Q: How does a binder grip a surface where aromatic and aliphatic side chains lie among charged groups and exposed loop backbone? That is the problem posed by this site on a DUF664 domain-containing protein from Catenulispora.

The target sequence is: MLTRLHPPIAADERASLNAFLDGARAAIRASCSGVSDTDARRIALPGSGLTLCGAVSHLRWAEATWFEVALRGERDRAPTQDYLTDPDVPLAQLLDEYDAQCDLSRAIVATLSLDTSVAGGGTRYNVRWILLHMLEETRRLLGLIEAVRELVAAGSVTG

The starting nanobody (VHH) is: QVQLQESGGGLVQAGGSLRLSCAASGSLDGFLAVGWYRQAPGKEREQVAGIFVFGITGYADSVKGRFTISRDNDTVYLQMNSLKPEDTAVYYCAASLSSLLPFRGYVDYWGQGTQVTVSS

A: It has to cover the greasy parts while giving buried polar groups a partner. Every structure and binding outcome here is computed, with nothing measured experimentally. Numbering runs sequentially along each chain and follows no antibody scheme.

Q: Would I56R, in the binder's CDR2, bind better or worse than the starting design?

A: Better, by prediction, and it becomes the baseline, the design that further mutations build on. Isoleucine merely rests against target D76. Arginine forms a salt bridge with it, touches A78 and hydrogen-bonds to the P79 backbone. A long, positive side chain seems to suit this acidic loop.

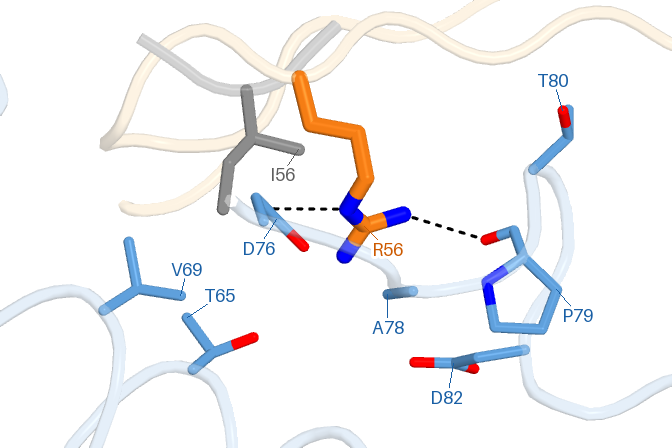
I56R beside target D76, A78 and P79, with the old side chain gray, the new one orange and target residues blue. These views use one predicted model apiece and draw its polar contacts as dashes; the description keeps to bonds found in a majority of the models.

Q: Is D108M, in CDR3, bad news for binding?

A: Yes, predicted binding suffers. Neither side chain holds a steady contact with the target, so there is no direct explanation. Elsewhere, binder D29 and G30 lose their hold on target G122 and G121, which suggests an indirect effect.

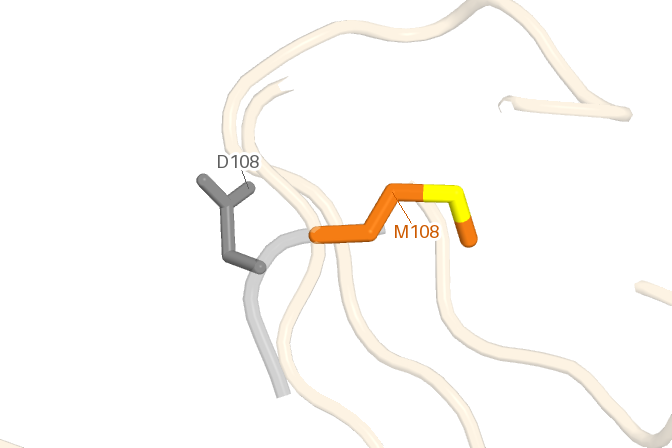
D108M, with no target residue near enough to draw.

Q: Hypothetically, would F103Q in CDR3 make the binder worse or better?

A: Neither, in the predictions, so the baseline stays. Phenylalanine lies against target L45, S48, L50 and L144. Glutamine gives that up, but its backbone and that of binder L101 hydrogen-bond to target Y83, perhaps offsetting the loss.

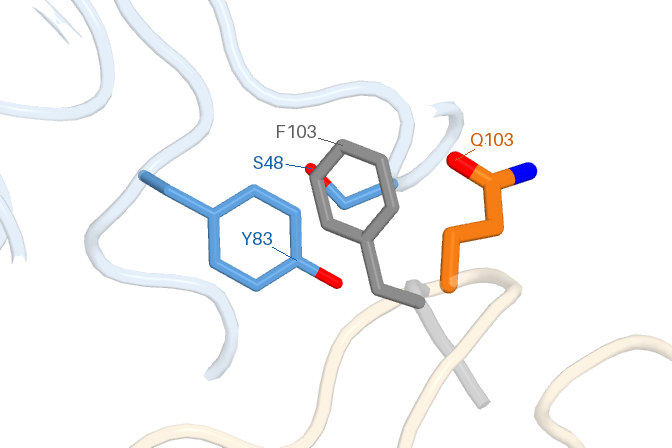
F103Q near target S48 and Y83, with the old binder laid onto the new pose.

Q: What is the effect of V53L in CDR2?

A: Negative, as modelled. Both side chains touch target W66 and Y125, but with leucine the backbone hydrogen bond to G121 disappears, and binder F54 comes off target W66. The longer side chain may displace the loop.

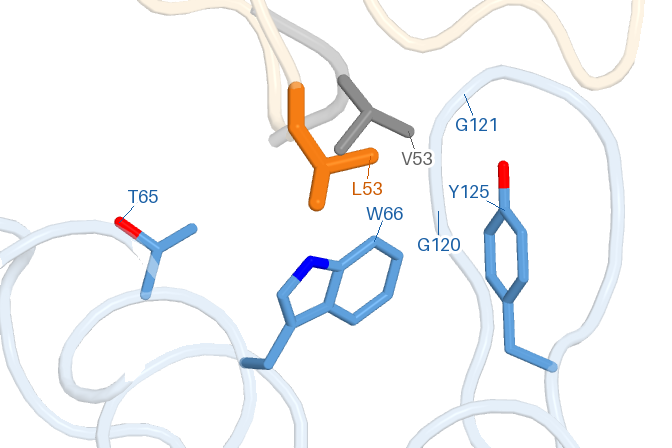
V53L among target W66, G121 and Y125.

Q: Would V53I bind better or worse than the baseline?

A: About the same is the prediction, and valine stays. Isoleucine preserves the contacts with target W66 and Y125 and the bond to G121, and also reaches G120. Like valine it branches next to the backbone, which may be why it fits better than leucine.

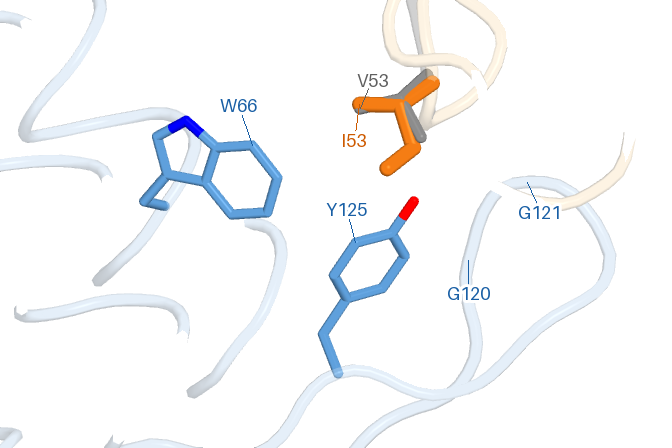
V53I among target W66, G120, G121 and Y125.

Q: Does R56F spell trouble?

A: Yes, computed binding falls sharply. The ring touches target V69 and D76, but it can supply neither the salt bridge to D76 nor the hydrogen bond to P79. Hydrophobic bulk appears to be a poor substitute.

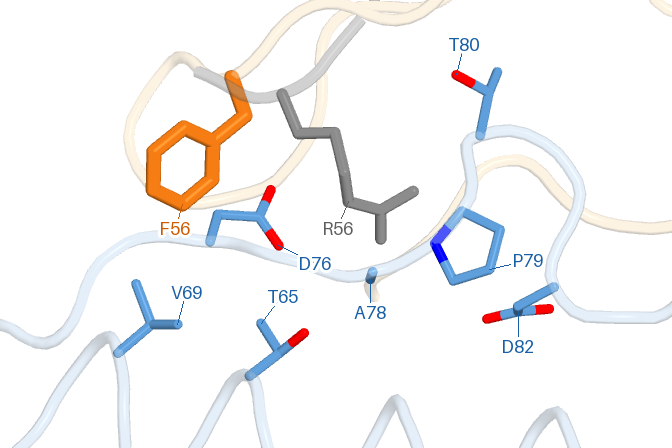
R56F near target V69, D76 and P79.

Q: Suppose the mutation is R56V. Worse or better?

A: Far worse, by prediction. Valine touches only target D76, leaving its charge without arginine's support, and binder L101 loses target H58 and Y83. A small nonpolar residue fails as a large one does, pointing to the lost polar bonds.

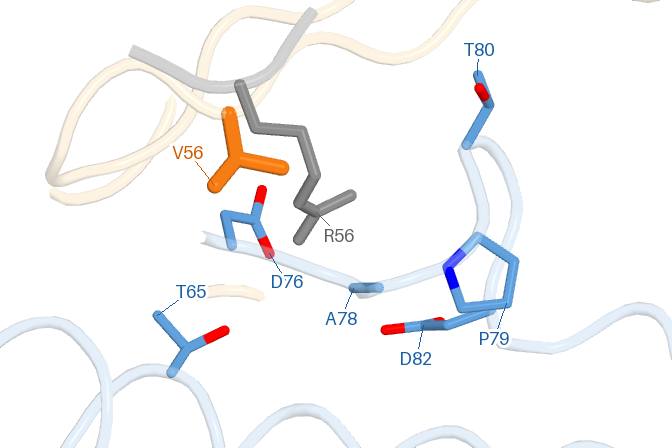
R56V near target D76, A78 and P79.

Q: What is the effect of F52V/S98A/S99G, spanning CDR2 and CDR3?

A: Negative for predicted binding. Position 52 has no lasting target contact either way. Binder S98 and S99 hydrogen-bond to target R140 and E137 respectively, whereas alanine only grazes that area and glycine holds nothing. The missing hydroxyls are a plausible cause, but this round cannot separate the mutations.

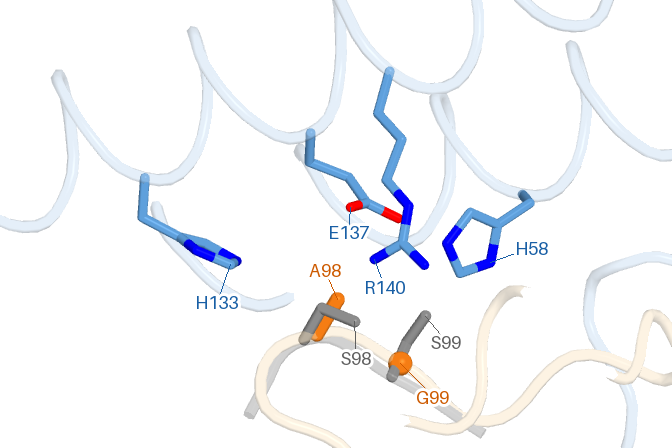
S98A/S99G near target H133, E137 and R140.

Q: Would L32N, in CDR1, bind better or worse than the baseline?

A: It is expected to bind worse. Leucine nestles among target W66, Y125, W129 and H133. Asparagine still touches W66 and hydrogen-bonds to Y125 and H133, but loses W129. Those bonds probably fail to repay the cost of stripping water from an amide in an aromatic pocket.

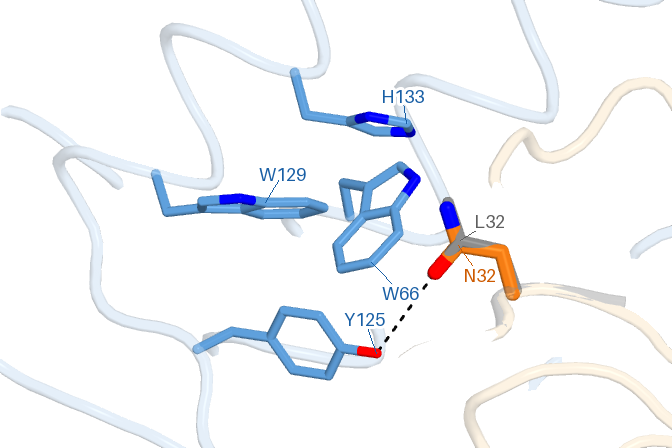
L32N among target W66, Y125, W129 and H133.

Q: Is L28R, also in CDR1, bad news?

A: Yes, modelled binding drops. Leucine only brushes target G121, and arginine finds no stable partner. Neighboring binder D29 and G30 let go of target G122 and G121, so leucine may help by shaping the loop.

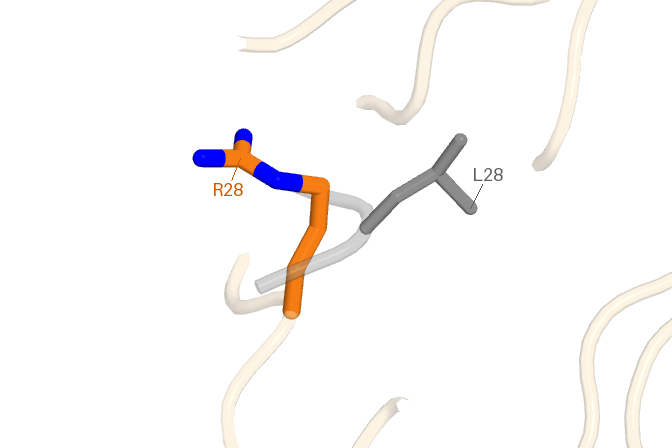
L28R, with no target residue close enough to show.

Q: Would L100D in CDR3 make the binder worse or better?

A: Worse, as computed. Leucine has no steady target contact in this baseline. Aspartate gains a hydrogen bond to target W66 but sits near E137, where like charges probably repel. Binder R56 also loses its bond to target P79.

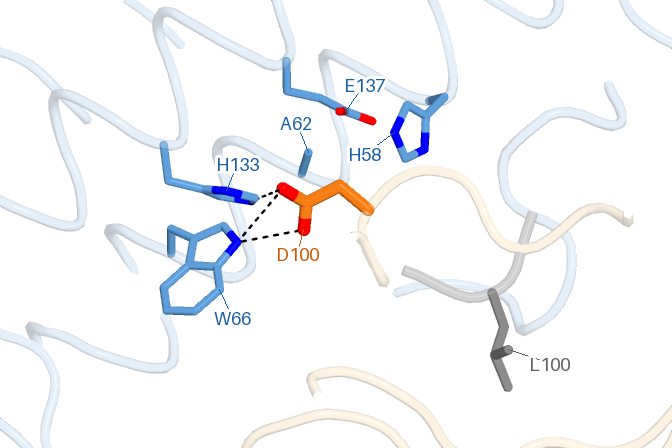
L100D near target W66 and E137, with the old binder laid onto the new pose.

Q: In brief, what is the effect of V53I/F54I/Y106D, across CDR2 and CDR3?

A: Strongly negative, by prediction. Binder F54 covers target T65, W66, V69, A70 and G120, while isoleucine keeps only V69 and A70. Binder Y106 lies along target R140, L141 and L144, and aspartate trades that for a salt bridge to R140. Position 53 loses its backbone bond to target G121. Since V53I alone is neutral, the lost rings are the likelier cause, though neither is tested separately.

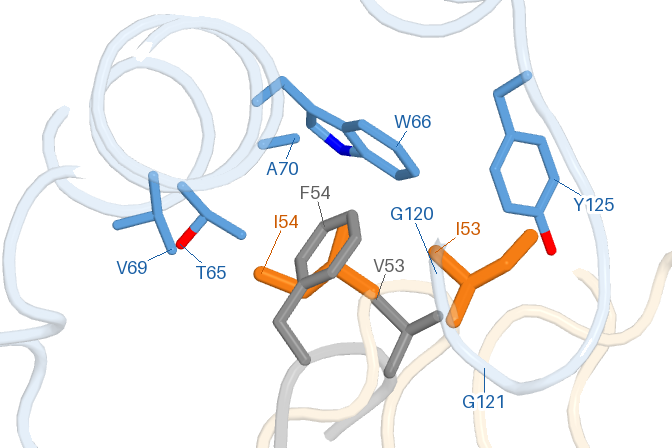
V53I/F54I near target W66, V69, A70 and Y125.

Q: Would P102T, in CDR3, bind better or worse than the baseline?

A: Better, in the predictions, and it joins I56R in the baseline. Proline contacts target G49, L50 and Y83, while threonine only skims T80 and Y83, so its own contacts do not explain the gain. Removing proline's constraint may let the loop settle: binder F103 now reaches target G49, and binder R104 hydrogen-bonds to the target's G47 backbone.

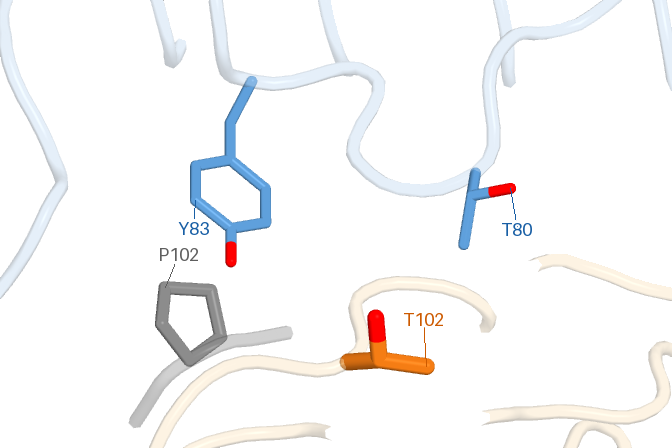
P102T near target T80 and Y83, with the old binder laid onto the new pose.

Q: Is L101P, next door, bad news?

A: Yes, expected binding suffers. Leucine leans on target H58 and Y83, and proline holds neither. Binder L100 also loses the contacts it has in this baseline with target T65 and W66, perhaps because proline bends the loop.

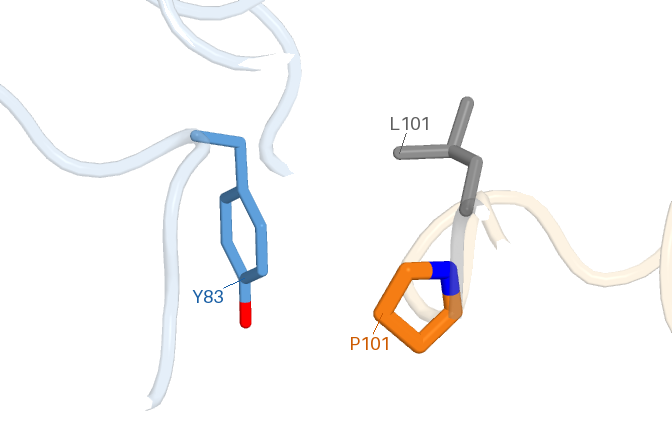
L101P near target Y83.

Q: Hypothetically, would R56Y make things worse or better?

A: Far worse, as modelled. Tyrosine touches target D76 and hydrogen-bonds to T65, but the salt bridge and the P79 bond vanish. A neutral hydroxyl apparently cannot stand in for a positive charge.

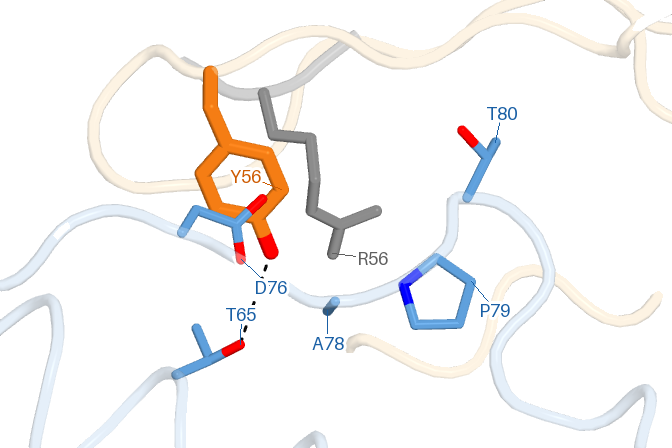
R56Y near target T65, D76 and P79.

Q: What is the effect of R56I/L97K/L100R, in CDR2 and CDR3?

A: Positive, by prediction, and it becomes the baseline. Position 56 returns to simply touching target D76. Binder R100, replacing a leucine that lies on target T65 and W66, forms salt bridges with D76 and D82 and bonds to the P79 backbone. Binder K97 just grazes target H133, where leucine has no steady contact.

The pose shifts too: binder framework residue Q47 meets target T80, Q81 and Y83, while CDR1 releases G121 and G122. R100 seems to inherit the job of R56, although no mutation here can be credited alone.

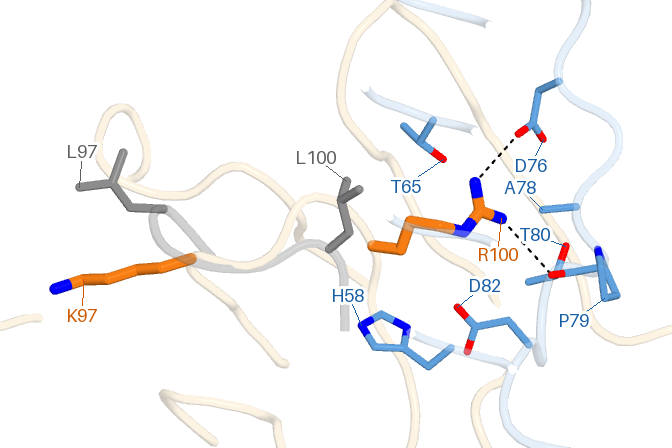
L97K/L100R, with target D76, P79 and D82 among the residues drawn.

Q: Which design comes out best overall?

A: That one, which differs from the start by L97K/L100R/P102T. It is predicted to bind far better than the starting design, with a confidently modelled interface.

Its sequence is: QVQLQESGGGLVQAGGSLRLSCAASGSLDGFLAVGWYRQAPGKEREQVAGIFVFGITGYADSVKGRFTISRDNDTVYLQMNSLKPEDTAVYYCAASKSSRLTFRGYVDYWGQGTQVTVSS

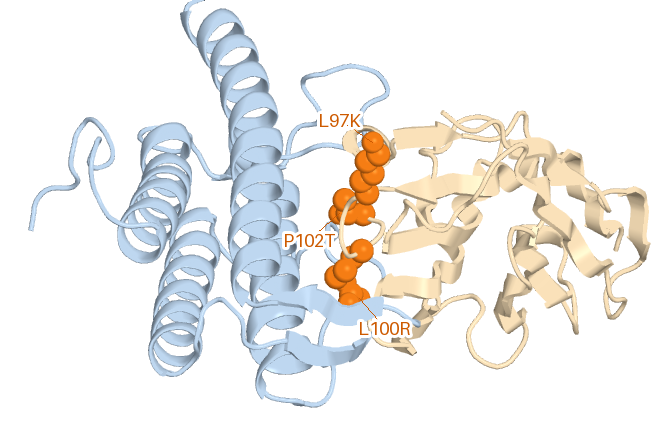
The whole final complex, with the target pale blue, the binder pale orange and side chains that differ from the start as orange spheres.

Q: So what does this target want from a binder?

A: The predictions favor an arginine reaching target D76 and the P79 backbone, whether from binder position 56 or, in the final pose, from 100, where it also meets target D82. Removing that arginine without supplying another is consistently very costly.

They also favor hydrophobic cover around target W66 and Y125: leucine at binder 32, valine or isoleucine at 53, and probably phenylalanine at 54. Near target L141 and L144, the final design places its F103 and Y106 rings, though 103 tolerates glutamine in an earlier baseline. Threonine is preferred to proline at 102, and in the final pose it hydrogen-bonds to target H58 and D82. Binder S98 and S99 offer small polar groups to target E137 and W66, and binder D108 pairs with target R140.

The predictions disfavor an acid at binder 100 near target E137, asparagine at 32, leucine at 53 and proline at 101. They also caution against treating positions such as 28 and 108 as free to change just because they show little contact in one pose.